The target is a pyridoxamine 5'-phosphate oxidase N-terminal domain-containing protein from Marinospirillum.

Target sequence: MTQQPDLETVKADYLAFIQAGRACMLATTSPEGLPEASYAPCFYHQGSFYIFVSELASHTRNLLQNPHASLLLTESQPRNLFACKRATLQVLTQPLDRNSTLTEDILNQMQEHLGDTLALLKQLQDFHLIQLQPQKASYVTGFGKAFELQGQDLKEIAHIRPG

Starting minibinder: MLTEEELFEERFLLIVAYYKKKLKNSGDPEEVKKQFIDSMYYLALDFDDVDIDIDEYIDLGEEILSQ

Predicted complex (target, then binder):
């Protein structure tokens, strides 16, 4: 017997899934308007994602001229190909001021997980800490279990296909 | 003005020099070597438009660290 999911439980599951993610598939738009898929280690903190990327990468240059992007996070090894747990997020991006206290705090926290690599790279002027602010998210936990999150801090959650 | 390949090599040398110094003071040399490898892969993520043989650089770096 299947019950309607408790939305508070699903929201907690979504947050746990997002918090556990260490990387995302990123969709950006080139200056010519072409989609580009890429991969970046990411850090979720207080409702936003952060990536630390160089201007040498095309996704960085894309984001510096077009702040609209999408993120895809998936479970790493789904038991069933057709039931992969996943989150898709529409994000608005913003490079952070290199000298701000927020940048310093986020990089220090990311360094705890990535080791000395970030300490070496943060001295390089072509690297940017980019904040990705979720605007809307789709969260799929299984067959017929798709949810939409929206509103401020993605606090509003609804079952897309109940039943 | 450096080419992207010359820039990658410059950053490789920076990373190798840092980890060679760290290795001298480490009680866990396998962890230091793992961190070196992780740093090289992280760097390579941003050079995806350049034809760089990352495995060759990692092999060279590990050889330098073993000296």
């Amino acid at each position: 017997m299947t019950q309607q999911p408790d939305l508070e439980t699903v929201k907690a599951d979504y947050l746990a899934f997002i918090q556990a993610g260490r990387a995302c598939m990123l969709a950006t738009t080139s200056p010519e308007g072409l989609p580009e898929a890429s991969y970046a280690p990411c850090f979720y903190h207080q409702g936003s994602f952060y990536i630390f990327v160089s201007e040498l990468a095309s996704h960085t240059r894309n984001l510096l001229q077009n702040p609209h992007a999408s993120l895809l996070l998936t479970e790493s090894q789904p038991r069933n190909l057709f039931a992969c747990k996943r989150a898709t997020l529409q994000v608005l991006t913003q490079p952070l001021d290199r000298n701000s206290t927020l940048t310093e705090d986020i990089l220090n926290q990311m360094q705890e997980h990535l080791g000395d690599t970030l300490a070496l790279l943060k001295q390089l002027q072509d690297f940017h800490l980019i904040q990705l602010q979720p605007q809307k998210a789709s969260y799929v936990t299984g067959f017929g279990k798709a949810f939409e999150l929206q509103g401020q801090d993605l606090k509003e959650i609804a079952h897309i296909r109940p039943g | 003005m450096l080419t992207e390949e010359e820039l990658f090599e410059e950053r490789f040398l920076l990373i190798v020099a840092y980890y060679k110094k760290k290795l001298k003071n480490s009680g866990d040399p396998e962890e230091v070597k793992k961190q070196f490898i992780d740093s090289m892969y992280y760097l390579a993520l941003d050079f995806d438009d350049v034809d760089i043989d990352i495995d060759e650089y990692i092999d060279l770096g590990e050889e330098i660290l073993s000296q």

All structures and binding effects here are computer predictions, not measurements.

## Tyr18 and Leu45

If a binder carrying p.Tyr18Asp and p.Leu45Arg were built, would it beat the reference, meaning the best design so far and for now the starting one? Probably not; it is predicted to fall far short, and no reliable binding pose emerges. Tyr18 hydrogen-bonds to target Asp116 and rests on Leu120, while Leu45 lies against target Tyr39 and Pro41. Both replacements put charge into nonpolar contacts, and Asp18 might also repel Asp116.

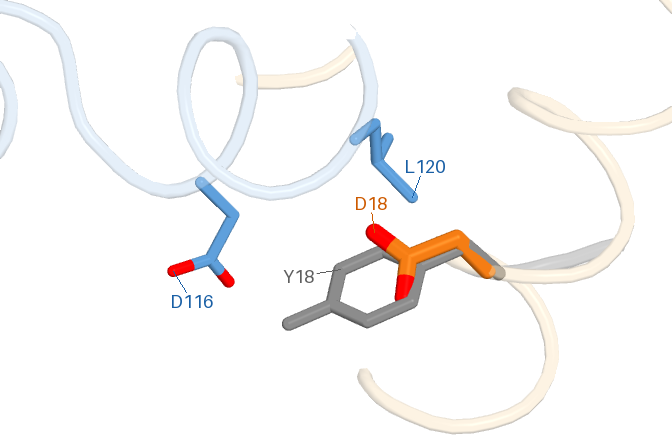
p.Tyr18Asp overlaid on the reference pose near Asp116 and Leu120, with the old side chain gray, the new one orange and target residues blue. Dashes in these pictures mark polar contacts in a single prediction; the description keeps to bonds found in a majority of the models.

## Tyr18 and Asp46

Is the p.Tyr18Trp, p.Asp46Gln mutant worse at binding than the reference? No, it is predicted to be better, and it becomes the reference. Trp18 stays on target Leu120 but gives up the hydrogen bond to Asp116. Gln46 keeps the bond to the target's Ser54 backbone, reaches Phe127 and pairs backbone to backbone with Ala57. Binder Asp48 also gains hydrogen bonds to target Ser58. The longer, neutral glutamine may seat this region better, though either replacement could be responsible.

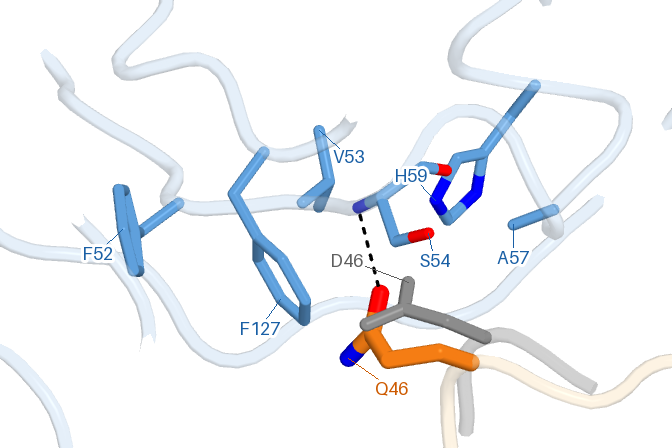
p.Asp46Gln beside target Ser54, Ala57 and Phe127.

## Arg11 and Ile15

What do p.Arg11Asn and p.Ile15Met do to binding? They weaken it in the model. Both new residues keep their nonpolar target partners, Leu124 and Leu120 respectively, but the salt bridge from Arg11 to target Asp126 becomes a hydrogen bond. Losing that charge pairing may be the cost, along with binder Tyr19's bond to target Thr117.

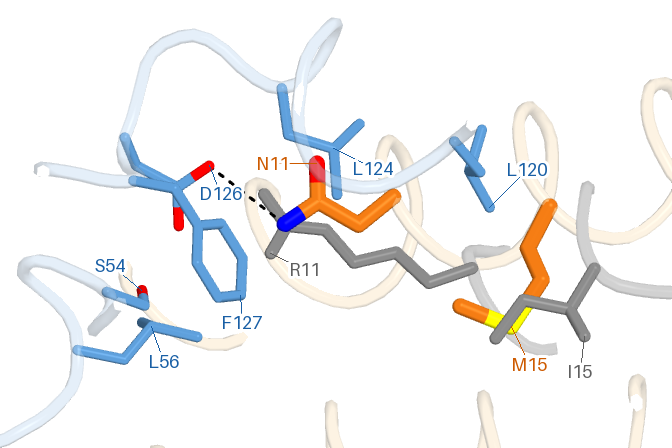
p.Arg11Asn and p.Ile15Met near target Leu120, Leu124 and Asp126.

## Gln46 and Asp48

Which is predicted to bind more tightly, the p.Gln46Lys, p.Asp48Ala mutant or the reference? The reference, by far; the mutant finds no dependable pose. Gln46 and Asp48 hydrogen-bond to the target's Ser54 to Ser58 stretch. Alanine has no side-chain group for such bonds, and lysine brings a charge near target Phe127, so this anchor probably comes loose.

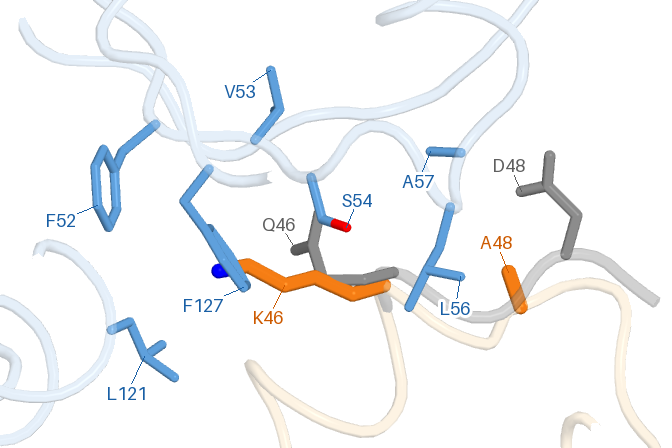
p.Gln46Lys and p.Asp48Ala overlaid on the reference pose by target Ser54, Ala57 and Phe127.

## Ile15 and Leu43

Would you agree that the p.Ile15Ala, p.Leu43Ile mutant is a better binder than the reference? Yes, it is predicted to bind far better, and both replacements are kept. Ala15 only grazes target Leu120, where isoleucine sat firmly, but binder Leu14 now meets Leu120 and Leu124. Ile43 reaches target Leu121, whereas Leu43 had no stable partner. Less bulk at 15 may let the neighbours settle onto these leucines.

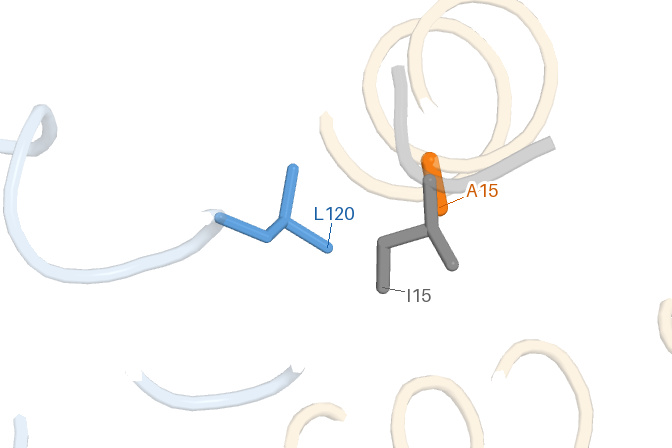
p.Ile15Ala next to target Leu120.

## Ala15 and Trp18

Do p.Ala15Asp and p.Trp18Ile impair binding? Yes, severely, according to the model. In the current reference, Trp18 covers target Ala119 and Leu120 and hydrogen-bonds to Asp116; Ile18 loses that bond and Ala119. Asp15 gains a bond to target Thr117, but a carboxylate beside the leucine patch is probably costly, and binder Ile43 leaves target Leu121.

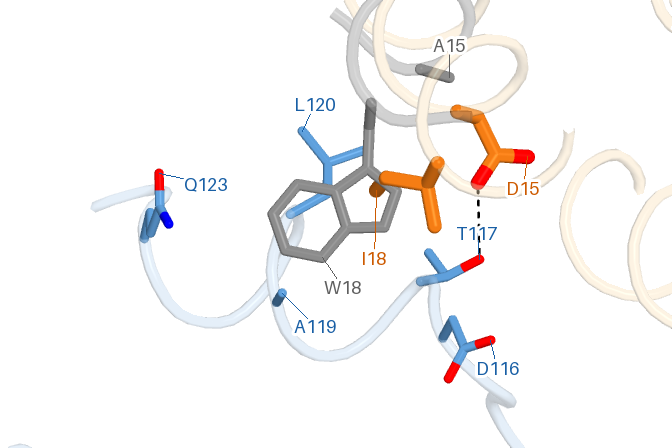
p.Trp18Ile and p.Ala15Asp facing target Asp116, Thr117, Ala119 and Leu120.

## Tyr42 and Asp48

Would a mutant with p.Tyr42Arg and p.Asp48Asn outdo the reference? Probably not; predicted binding is far poorer, with no trustworthy pose. Tyr42 lies against target Thr117 and Leu121 and hydrogen-bonds to the Phe52 backbone, a largely nonpolar setting ill suited to arginine. Asp48 makes only glancing contact in this reference, so the tyrosine is the likelier loss.

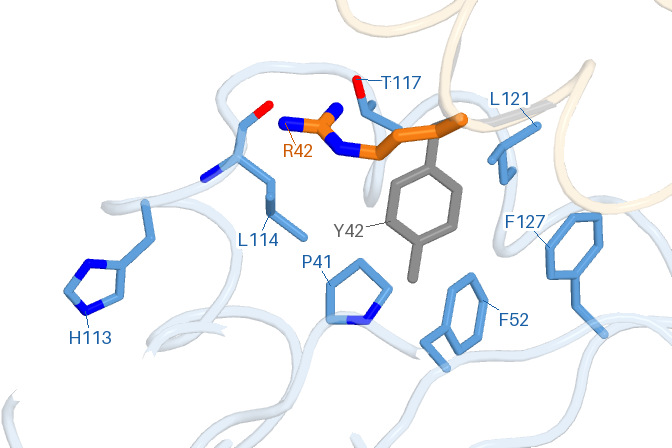
p.Tyr42Arg overlaid on the reference pose among target Phe52, Thr117 and Leu121.

## Arg11 and Trp18

Is the p.Arg11Leu, p.Trp18Phe mutant a weaker binder than the reference? Yes, it is predicted to be weaker. Leu11 cannot form the salt bridge to target Asp126 and only brushes Leu124. Phe18 still covers target Ala119 and Leu120 but lacks the ring NH to bond with Asp116. Nonpolar surface alone seems a poor substitute.

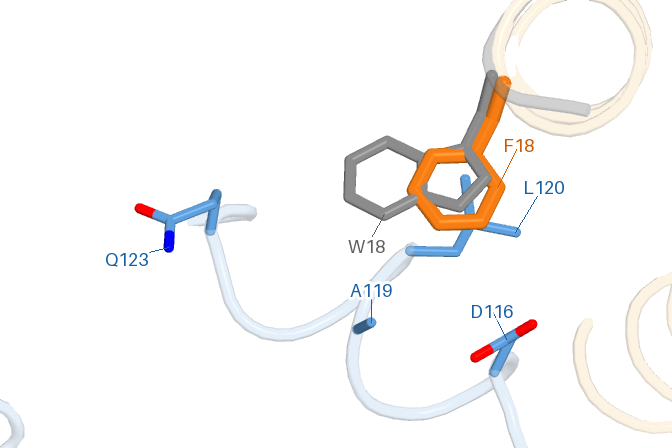
p.Trp18Phe near target Asp116, Ala119 and Leu120.

## Lys22 and Asp38

How do p.Lys22Arg and p.Asp38Asn affect binding? Not notably; predicted binding holds steady, and neither is kept. Arg22 preserves the lysine's salt bridge to target Asp116, and residue 38 skims target Thr117 either way. The interface chemistry is much as before.

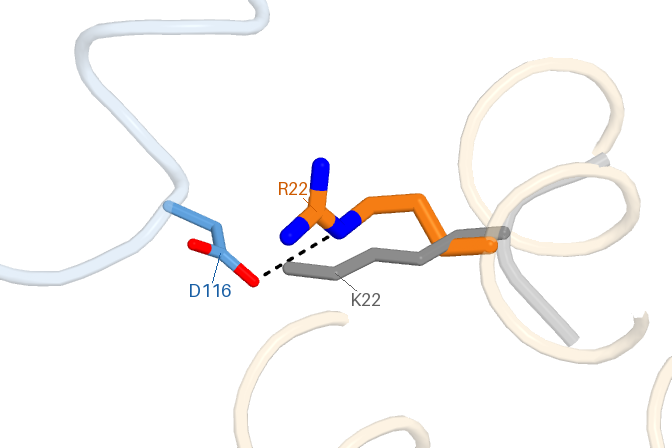
p.Lys22Arg opposite target Asp116.

## Lys22 and Leu45

Between the p.Lys22His, p.Leu45Val mutant and the reference, which should bind more tightly? The model favors the reference. The mostly neutral His22 loses the salt bridge to target Asp116. Valine, shorter than leucine, no longer reaches target Tyr39 and Pro41. Either loss could explain the decline.

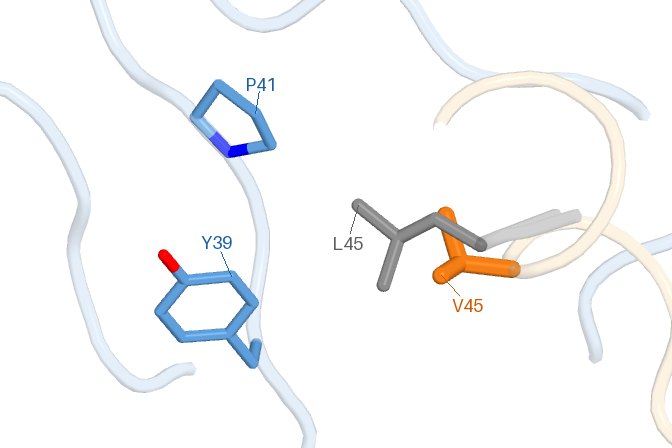
p.Leu45Val near target Tyr39 and Pro41.

## Arg11 and Gln46

Is it fair to claim that p.Arg11Val with p.Gln46Lys makes a better binder? No; it is predicted to bind far worse and has no convincing pose. Valine cannot pair with target Asp126 as arginine does, and lysine again displaces the glutamine that fits against target Ser54 and Phe127. Two anchors are probably disturbed at once.

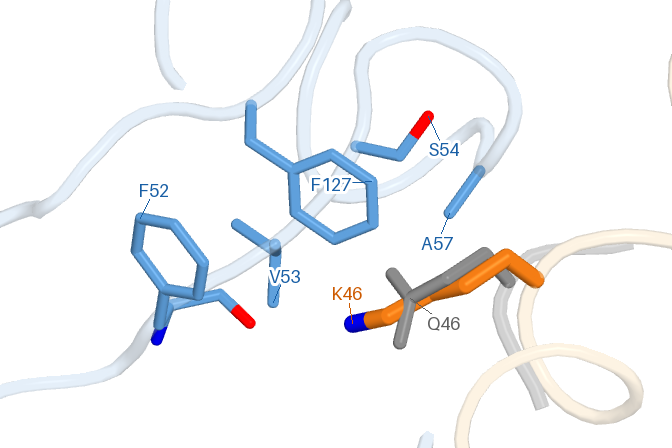
p.Gln46Lys overlaid on the reference pose by target Ser54, Ala57 and Phe127.

## Tyr42 and Gln46

Is binding impaired by p.Tyr42Gln and p.Gln46Val? Yes, the predicted loss is large. Gln42 hydrogen-bonds to target Thr117 but abandons Phe52 and Leu121. Val46 loses the bonds to target Ser54 and Ala57. Binder Ile43 and Leu45 also lose their contacts, suggesting that the longer side chains hold this part of the helix against the target.

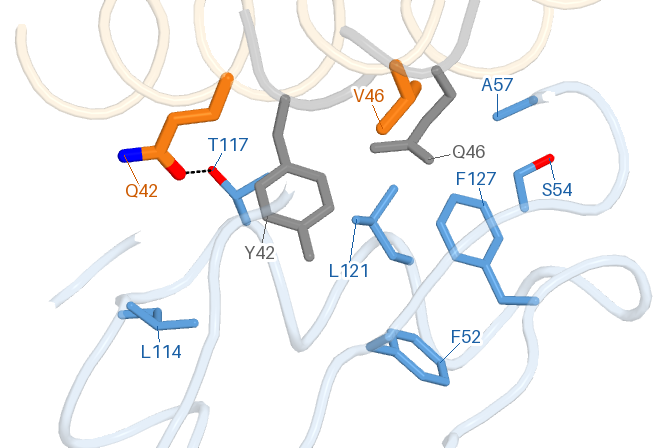
p.Tyr42Gln and p.Gln46Val among target Phe52, Ser54, Ala57, Thr117 and Leu121.

## Arg11 and Tyr42

If made, would the p.Arg11Ile, p.Tyr42Ser mutant surpass the reference? Probably not; it is predicted to trail badly, with no credible pose. Isoleucine offers no charge for target Asp126, and serine is presumably too short to span target Leu121 and Phe52 as tyrosine does.

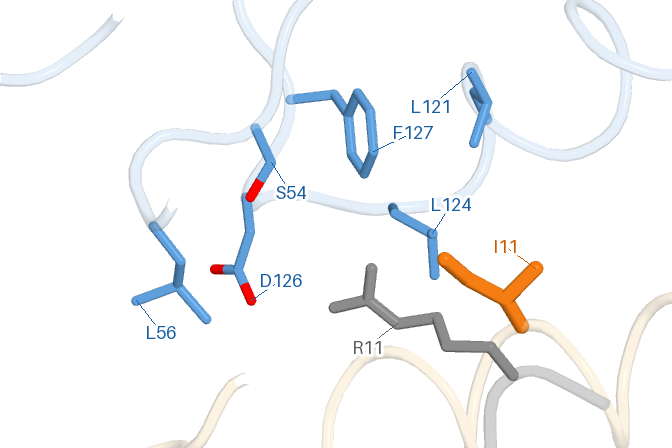
p.Arg11Ile near target Leu124 and Asp126.

## Leu14 and Tyr19

Does the p.Leu14Arg, p.Tyr19Arg mutant bind worse than the reference? Yes, far worse in the prediction. Arg14 keeps target Leu124 but loses Leu120. Tyr19 rested on target Asp116, and Arg19 forms no salt bridge there despite its charge. Binder Ser39 also loses its bond to target Thr117. Added charge appears to suit this leucine-rich face poorly.

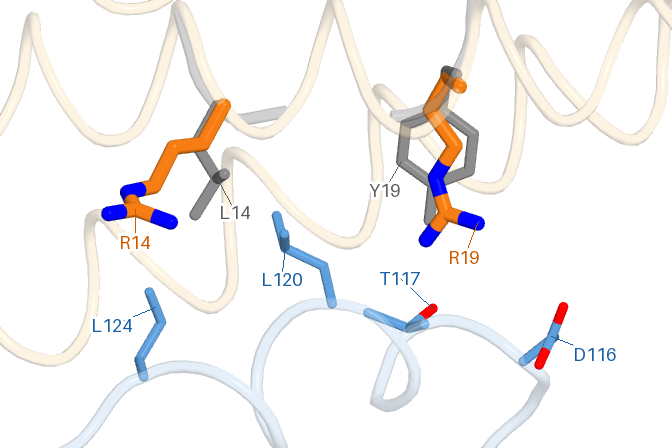
p.Leu14Arg and p.Tyr19Arg facing target Asp116, Thr117, Leu120 and Leu124.

## Glu4 and Gln35

What effect do p.Glu4Lys and p.Gln35Val have? They strengthen predicted binding, and this mutant becomes the reference. Val35 sits against target Asp116 and Thr117, which glutamine only skimmed, while Lys4 goes from no stable contact to grazing target Leu56. Binder Trp18 gains target Gln123 and Tyr42 gains Phe127. Closer packing may be the reason, and the gain comes despite losing Lys22's salt bridge.

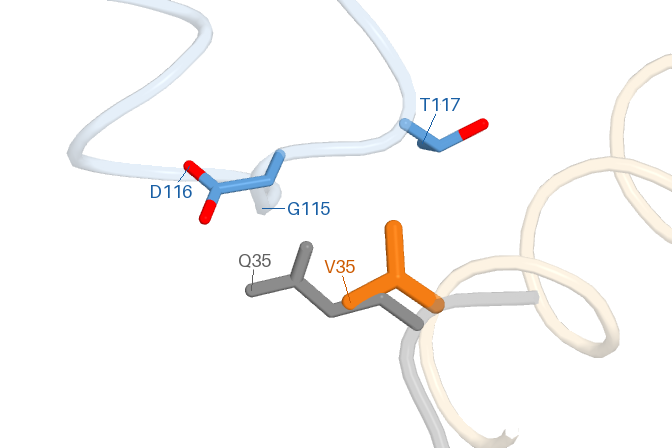
p.Gln35Val beside target Gly115, Asp116 and Thr117.

## Leu14 and Asp48

Which binds more tightly in the model, the p.Leu14Phe, p.Asp48Glu mutant or the reference? The mutant, which takes over as reference. Leu14 had only slight contact left with target Leu124, whereas the broader Phe14 covers Leu120, Gln123 and Leu124. Glu48 keeps the hydrogen bonds to target Ser58, fits against it more closely and avoids aspartate's close approach to the like-charged target Glu36. Both replacements plausibly help.

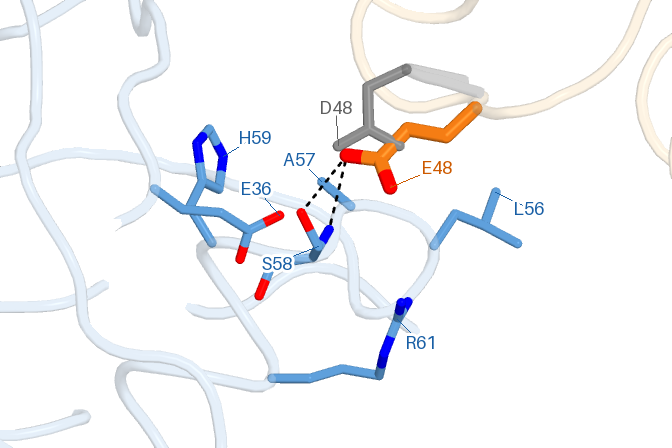
p.Asp48Glu near target Glu36, Ala57 and Ser58.

## Val35 and Glu48

Suppose p.Val35Ser with p.Glu48Ser is claimed to improve the binder: does the model agree? No, it predicts weaker binding. Ser35 gives up valine's close fit to target Asp116 and Thr117, and Ser48 loses target Ala57 and Ser58. Binder Gln46's backbone bond to Ala57 goes too. Serine seems too small at one or both sites.

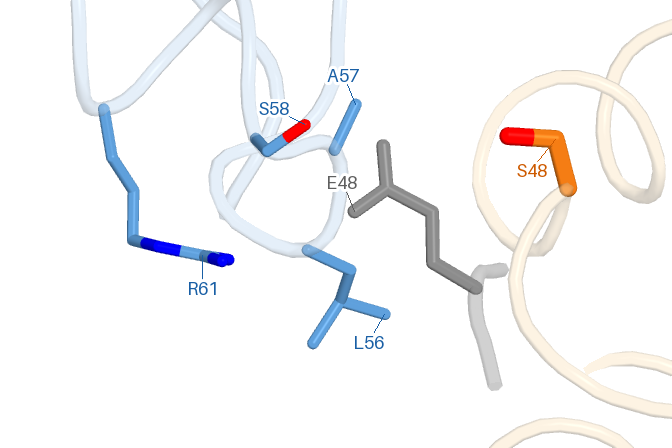
p.Glu48Ser near target Ala57 and Ser58.

## Arg11 and Tyr19

Do p.Arg11Leu and p.Tyr19Leu harm binding? Yes, greatly, by prediction. Leu11 again forfeits the salt bridge to target Asp126, and Leu19 hardly reaches target Leu120, on which the tyrosine now rests. Binder Ser39 loses its bond to target Thr117 and binder Glu31 approaches the like-charged target Asp116, suggesting a shifted fit.

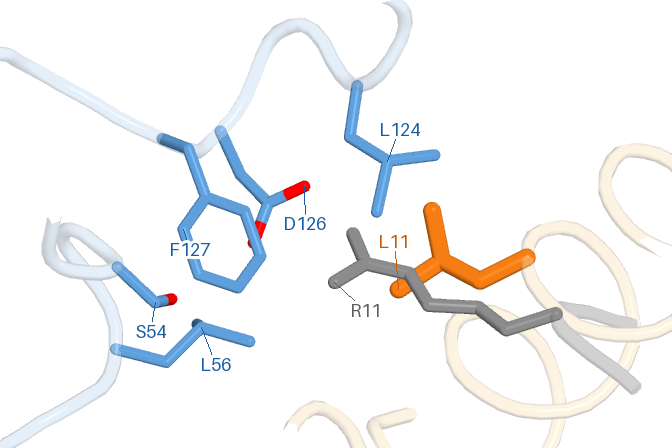
p.Arg11Leu near target Leu124 and Asp126.

## What the target wants

The best design is the mutant that added p.Leu14Phe and p.Asp48Glu, and it is predicted to bind far better than the start. It also carries p.Glu4Lys, p.Ile15Ala, p.Tyr18Trp, p.Gln35Val, p.Leu43Ile and p.Asp46Gln.

Final sequence: MLTKEELFEERFLFAVAWYKKKLKNSGDPEEVKKVFIDSMYYIALQFEDVDIDIDEYIDLGEEILSQ

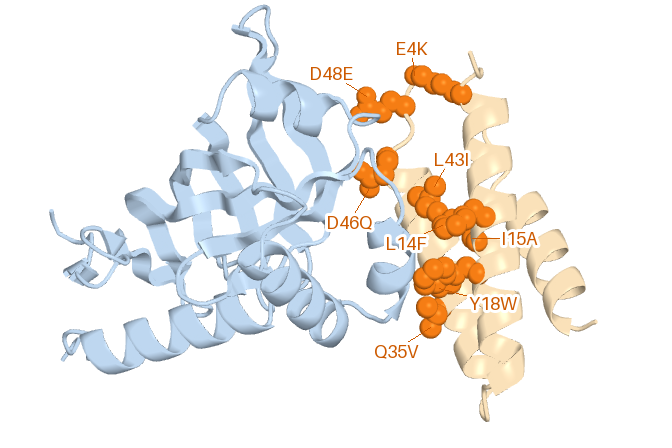
The final complex, with the target pale blue, the binder pale orange and side chains that differ from the start as orange spheres.

Replacements came in pairs, so individual roles are inferred. The predictions favor covering the target's Leu120, Leu121 and Leu124 with the binder's aromatic Phe14, Trp18 and Tyr19 and its aliphatic Ile43, while keeping position 15 small. Binder Tyr42 appears central, its ring against target Pro41, Leu121 and Phe127 and its hydroxyl suited to the Phe52 backbone. Nonpolar Val35 and Leu45 fill the edges, at target Thr117 and at Tyr39 and Pro41 respectively.

For polar anchors, the predictions favor binder Arg11 against target Asp126, Ser39 at Thr117, neutral Gln46 at Ser54 and Glu48 at Ser58. The Lys22 salt bridge looks dispensable. They disfavor removing Arg11 or Tyr42, placing lysine at 46, shrinking 45 or 48, and putting charged side chains against the target's nonpolar patches.